Researcher: The target is an ArsR family transcriptional regulator from Methanomicrobia.

Target sequence: MNSSLNDINYEKLEKLPPSAKLVFKTLEANGQMTQKDIIRETILPSRTVRYALNRLKEEKILLERFYFLDSRQSLYEIKRPMSNALAV

Starting minibinder: SRSFMEMLLDFVERRDPGFARRLREALAGEDEEEVEELLAQALREAEAELQRQLDEMRRRAAQ

Computed backbone of the complex, before any changes:
Amino acid sequence: MNSSLNDINYEKLEKLPPSAKLVFKTLEANGQMTQKDIIRETILPSRTVRYALNRLKEEKILLERFYFLDSRQSLYEIKRPMSNALAV
Amino acid sequence: SRSFMEMLLDFVERRDPGFARRLREALAGEDEEEVEELLAQALREAEAELQRQLDEMRRRAAQ
Repeated sequence: MNSSLNDINYEKLEKLPPSAKLVFKTLEANGQMTQKDIIRETILPSRTVRYALNRLKEEKILLERFYFLDSRQSLYEIKRPMSNALAV
Repeated sequence: SRSFMEMLLDFVERRDPGFARRLREALAGEDEEEVEELLAQALREAEAELQRQLDEMRRRAAQ
């Protein structure tokens, strides 16, 4: 019942399309990014990135904030886990 | 540091330039299902290669 946020994220990722997995990995590696940053980094079509972000938001994997320099944009990042990140 | 996507594209290019071309063409096109299918294939191949490398590391450490 009380699964860690990381455990839930990985279970949800298995069900998501590859584009959403790539966007997740990109955010995990780079931290906060706008949609334009994600498009540039992933080389995915803008429609695909937007779809991927919506899927990740629906699963509550993302933290979304206004980009204070330009409120038309959002900053995305993966919600931070409380426990240790990854074991190598 | 390089992004995961850049590493994935480099990996695919080295293994199969023809597949890499198809993936890049899909990324430039409008067929989102094709993008998802080719990405799924690329990710599967990269994950399999990573697993092979990890298994090799474990075997070498056991010697």

All structures and binding outcomes here are computed predictions, and none comes from an assay.

What is the expected binding outcome of L39P in the binder?

Modeller: Probably diminished binding, so the starting design remains the parent sequence. Neither version docks convincingly, which leaves no contacts to compare. Proline may disrupt binder helix 3, where this position sits.

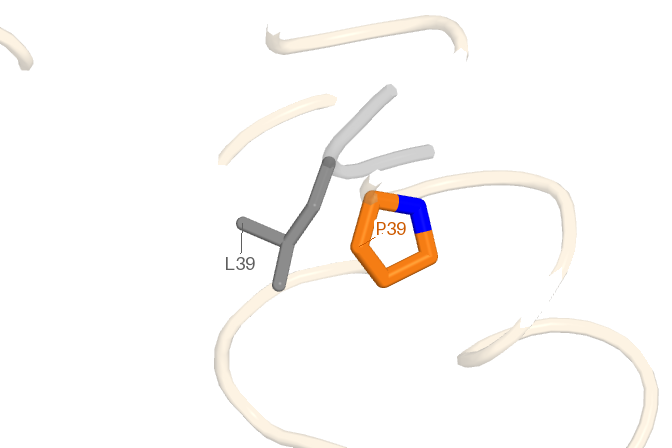
L39P, with the old binder overlaid on the new pose, the old side chain gray and the new one orange; target residues, blue in close-ups, are too distant to appear here. Here and below, any dashes link polar atoms that lie close in one sampled model; the text goes by what most predictions agree on, which may be fewer bonds.

Researcher: How does binding shift, if at all, with L23F?

Modeller: It is predicted to shift upward, and L23F joins the parent sequence. The binder now has a defined placement, although F23, in helix 2, makes no consistent target contact. The larger ring might help the binder's own helices pack.

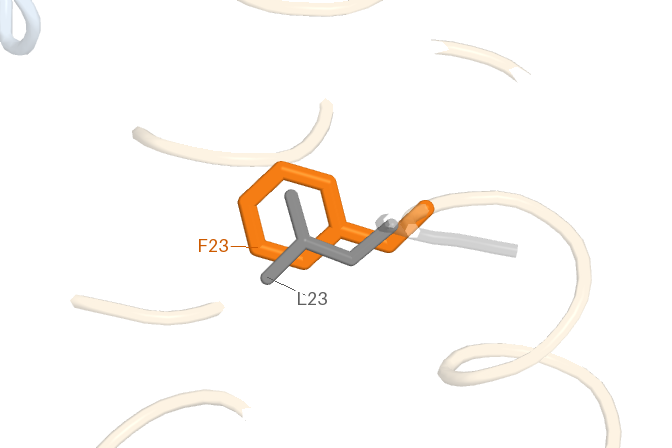
L23F, with no target residue near enough to show.

Researcher: Would you call L27F+L39F a stronger or weaker binder?

Modeller: Much weaker, by prediction. In the parent sequence, L27 in helix 2 grazes target I43, L44 and P45, while L39 in helix 3 rests against target P18 and S19. The variant has no reliable placement, perhaps because one or both rings fit poorly.

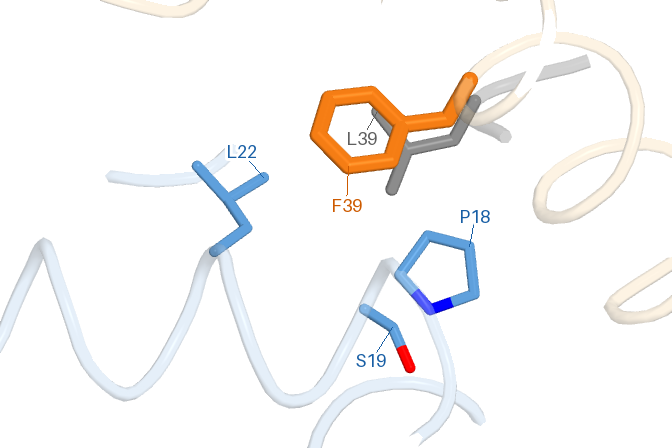
L39F overlaid on the earlier pose, beside target P18, S19 and L22.

Researcher: Is binding enhanced by L27V+L39K?

Modeller: No, predicted binding is greatly diminished, and the docking becomes uncertain. Valine shortens the reach toward target I43, L44 and P45, and lysine puts a charge where leucine meets target P18 and S19. Either could be responsible, and both leucines stay.

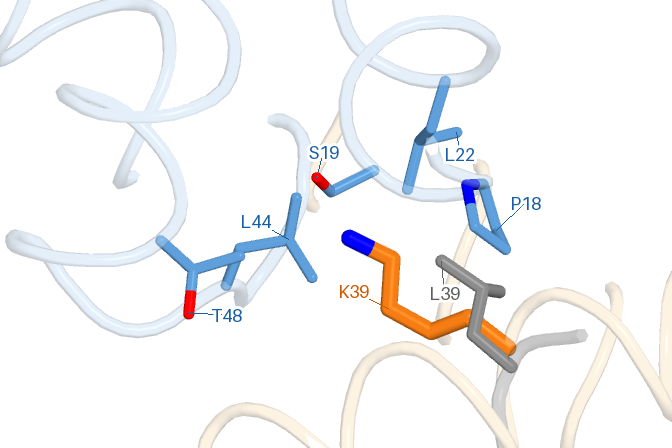
L39K overlaid on the earlier pose, near target P18, S19, L22, L44 and T48.

Researcher: What should we expect from L27I+E36F?

Modeller: Probably a large loss of binding. Binder E36, in helix 3, lies against target S19 and hydrogen-bonds to both its side chain and its backbone. Phenylalanine cannot make those bonds, which may explain why the variant finds no settled position, though reshaping the light contact at binder L27 could contribute.

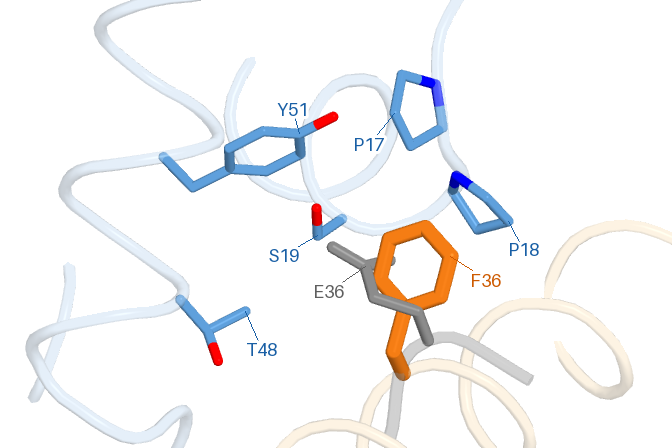
E36F beside target P17, P18, S19, T48 and Y51.

Researcher: Which way, if any, does binding move with E32W+E36K?

Modeller: Sharply downward in the prediction. Binder E32, also in helix 3, leans on target R47, while E36 bonds to target S19. The variant has no dependable docking. It removes two negative charges near a target arginine, and lysine cannot accept hydrogen bonds as glutamate does.

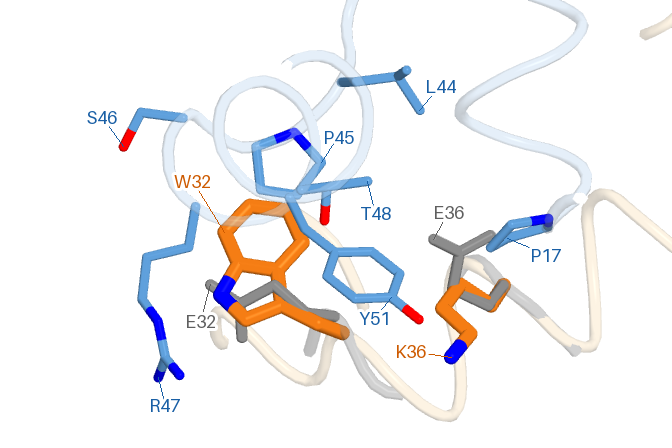
E32W+E36K overlaid on the earlier pose, with target residues including P17, P45, R47 and T48.

Researcher: Would V12S make the binder stronger or weaker?

Modeller: Stronger, as modelled, and V12S is carried forward. Neither residue at this helix 1 position holds a target contact, but the interface shifts elsewhere. Binder F4 now packs against target K25, F23 against target I43, and L27 against target P45, while E32 loses its packing with target R47. The smaller side chain may let the helices settle differently.

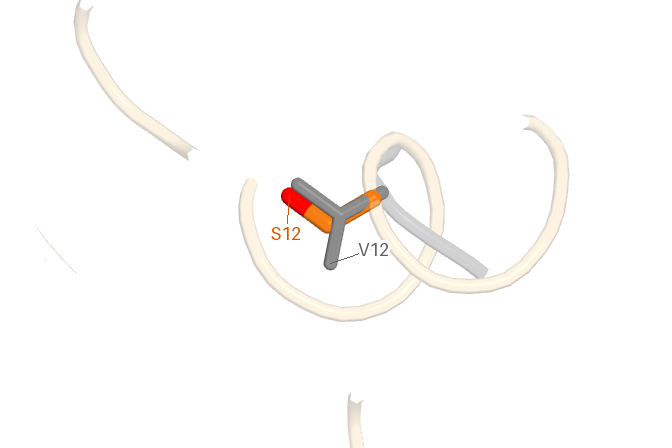
V12S, with the old binder overlaid on the new pose and no target residue within drawing range.

Researcher: Does G29A+D55E enhance binding?

Modeller: Yes, predicted binding is enhanced, and both enter the parent sequence. Position 29 in helix 2 and position 55 in helix 3 lack stable target contacts before and after, so contacts do not explain it. Alanine and glutamate generally suit helices better than glycine and aspartate, so either might steady the fold.

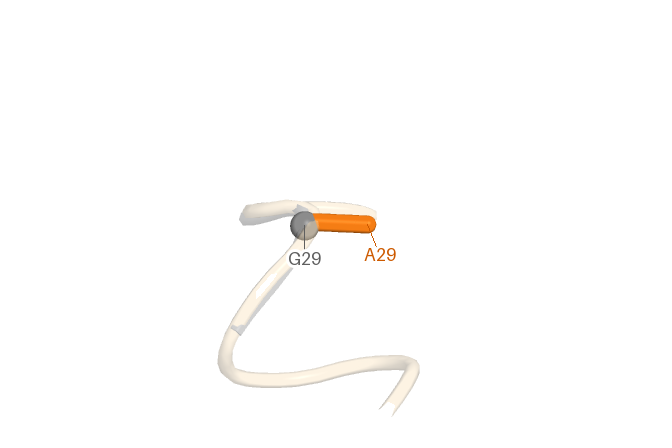
G29A, with no target residue close enough to draw.

Researcher: What is the likely outcome of L8I?

Modeller: Probably much poorer binding. Binder L8, in helix 1, only brushes target L22, yet with isoleucine the complex is no longer well defined. So light a contact hardly explains the loss. Branching next to the backbone may upset the helix or its packing.

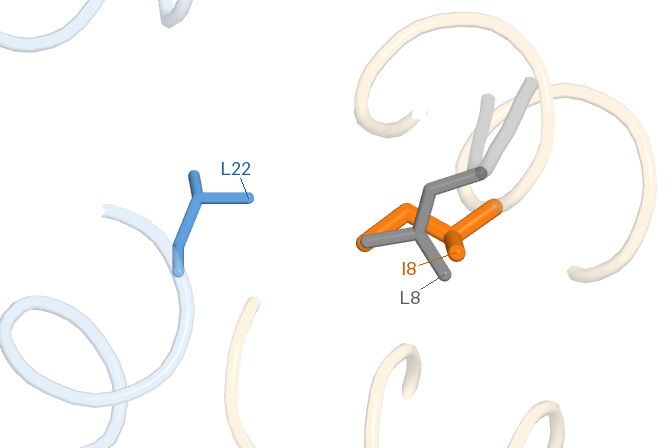
L8I beside target L22.

Researcher: Can you tell me how binding shifts with E30Q+E36D?

Modeller: It is expected to shift downward. Binder E30, in a loop, has no regular target contact, whereas Q30 grazes target R47. D36 keeps the packing against target P18 but loses the packing and hydrogen bonds with target S19. Aspartate preserves the charge, so glutamate's extra reach probably matters, although this pair does not isolate it.

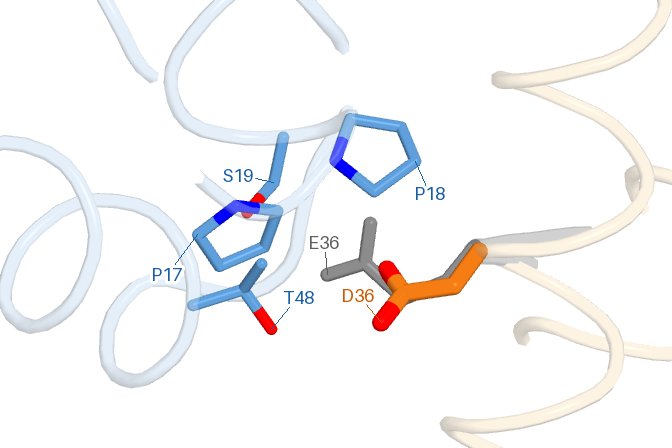
E36D beside target P17, P18, S19 and T48.

Researcher: With E32N, is the binder stronger or weaker?

Modeller: Far weaker, the prediction says. Binder E32 now just skims target R47 and T48, but the asparagine variant cannot be placed reliably. Attraction between glutamate and arginine may count for more than that faint contact suggests, and asparagine is also less suited to a helix.

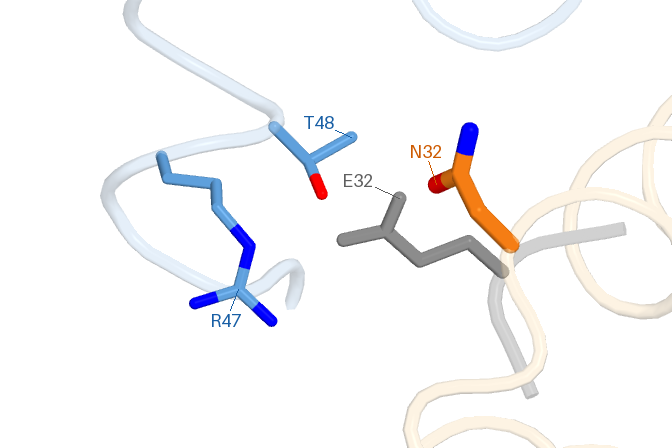
E32N beside target R47 and T48.

Researcher: Is binding improved by F4K+L43I?

Modeller: No, computed binding falls steeply. Binder F4 in helix 1 lies against target L22 and K25, and L43 in helix 3 against target P18 and K21. The variant has no clear docking. The new lysine may be repelled by target K25, or isoleucine may fit badly.

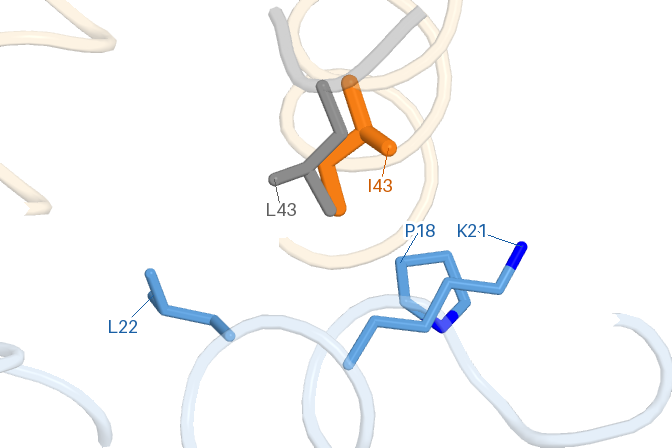
L43I beside target P18, K21 and L22.

Researcher: What outcome is expected for E32W+E36R?

Modeller: Probably greatly diminished binding, with no trustworthy placement. Tryptophan replaces the acid near target R47 and T48, and arginine replaces the one bonded to target S19. Arginine is long and polar but donates hydrogen bonds, whereas this site seems to need an acceptor.

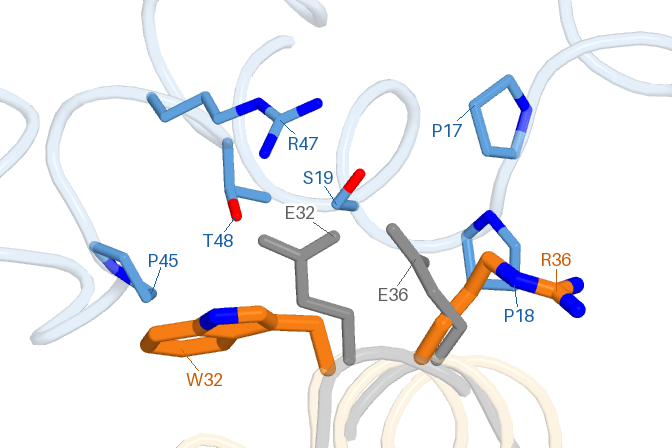
E32W+E36R overlaid on the earlier pose, with target residues including P18, S19, R47 and T48.

Researcher: Does binding shift with S3K+F23V?

Modeller: It shifts far downward in the model. Binder S3, in a loop, lightly contacts target E41, and F23 sits against target I43. Although lysine could in principle pair with that glutamate, the variant finds no definite position. Losing the ring at 23 is a plausible cause, given the earlier gain from L23F.

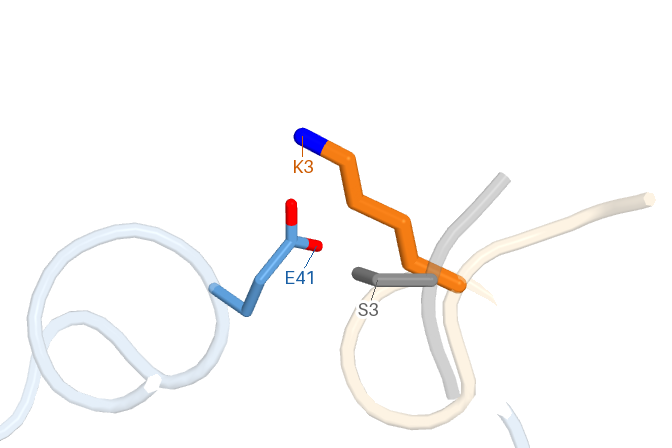
S3K beside target E41.

Researcher: Would S3R+A40W give a stronger or weaker binder?

Modeller: A much weaker one is predicted, and its docking is unresolved. Arginine replaces the serine that grazes target E41, while tryptophan replaces a small helix 3 alanine tucked against target P18. Crowding at that proline seems likely, but both variants that put a positive charge at position 3 fare badly too.

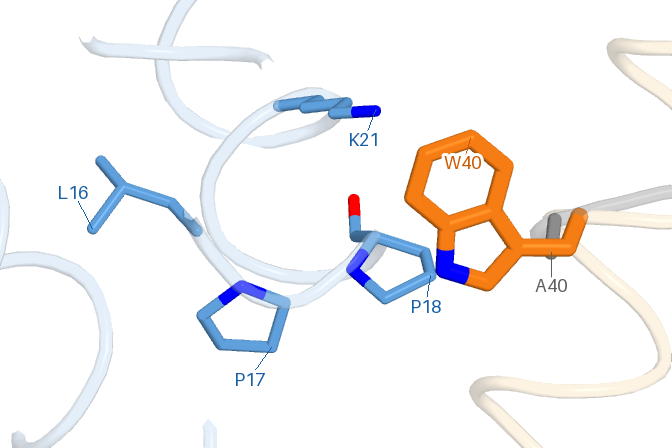
A40W overlaid on the earlier pose, near target L16, P17, P18 and K21.

Researcher: Is binding enhanced with M5G+E36W?

Modeller: No, it is predicted to drop heavily. Binder M5, in helix 1, nestles against target L22, T42 and I43. Glycine removes that side chain, and tryptophan removes the carboxylate that bonds to target S19. Either loss could explain the lack of a convincing complex.

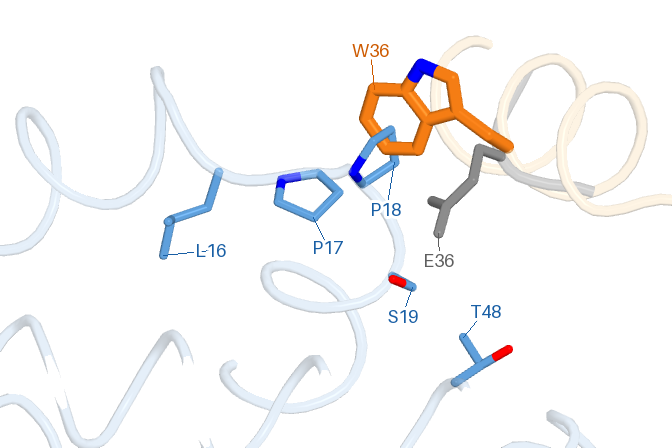
E36W overlaid on the earlier pose, near target L16, P17, P18, S19 and T48.

Researcher: What do you expect of M5F+D16I?

Modeller: Probably far less binding, with an uncertain placement. A rigid ring may not fit among target L22, T42 and I43 as flexible methionine does. Binder D16 has no persistent target contact, but isoleucine could disturb its loop.

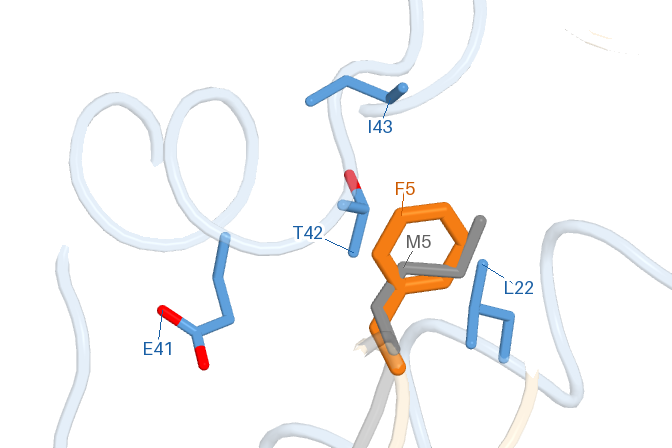
M5F beside target L22, E41, T42 and I43.

Researcher: How does binding move, if at all, with E37R+L50K?

Modeller: Upward, by prediction, and both join the parent sequence. Neither helix 3 position keeps contact with the target before or after, so no direct interaction accounts for the gain. The added positive charge might ease repulsion within this glutamate-rich helix.

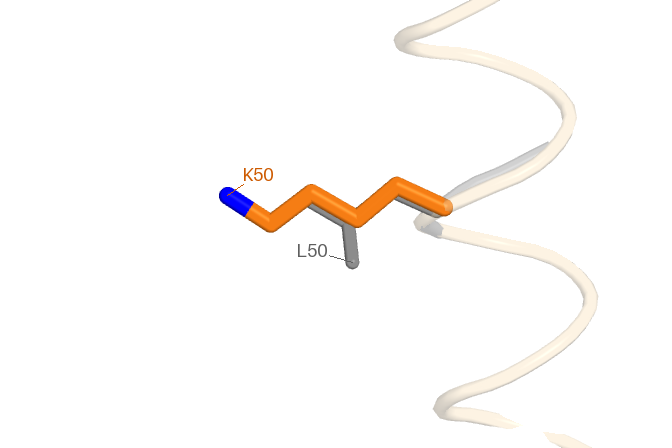
L50K, with no target residue near enough to appear.

Researcher: If L8M+E36I is made, is the result stronger or weaker?

Modeller: Much weaker in the prediction, so the parent sequence stays. Binder L8 brushes target L22, while E36 meets target P18 and bonds to S19. The variant docks unreliably. Isoleucine's side chain cannot form those bonds, and position 8 is sensitive even on its own.

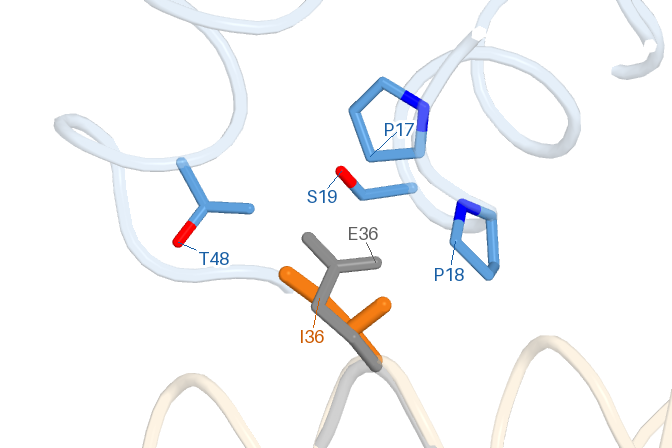
E36I overlaid on the earlier pose, near target P17, P18, S19 and T48.

Researcher: Which design comes out best overall?

Modeller: The one carrying V12S+L23F+G29A+E37R+L50K+D55E. It is predicted to bind far better than the start, with a confidently modelled interface.

Final sequence: SRSFMEMLLDFSERRDPGFARRFREALAAEDEEEVERLLAQALREAEAEKQRQLEEMRRRAAQ

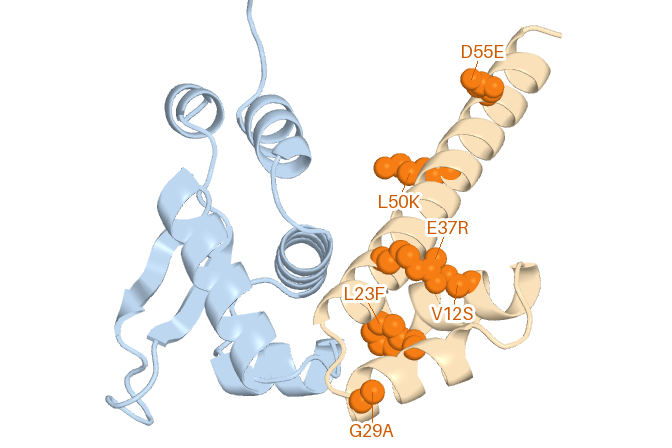
The whole final complex, with the target pale blue, the binder pale orange and side chains that differ from the start as orange spheres.

Researcher: What does this target want from a binder?

Modeller: The predictions favor closely fitted nonpolar side chains on two neighbouring patches. Binder F4, M5, F23 and L27 together cover target L22, K25, T42, I43 and P45, with rings at 4 and 23, flexible methionine at 5 and leucine at 27. Binder L39, the small A40 and L43 gather around target P18, with L39 also reaching target S19 and L22.

They also favor two binder glutamates: E36, long enough to hydrogen-bond to target S19, and E32, which forms a salt bridge with target R47 in the final design.

The predictions argue against neutralizing binder E32, or placing isoleucine at 8 or proline at 39. Replacing E36, enlarging A40, shrinking M5 or F23, and charging or reshaping the nonpolar contacts also look unfavorable, though that evidence comes from paired substitutions. Apart from F23, the retained substitutions make no steady target contact, so the predictions favor preserving the contact residues while adjusting the helices that hold them.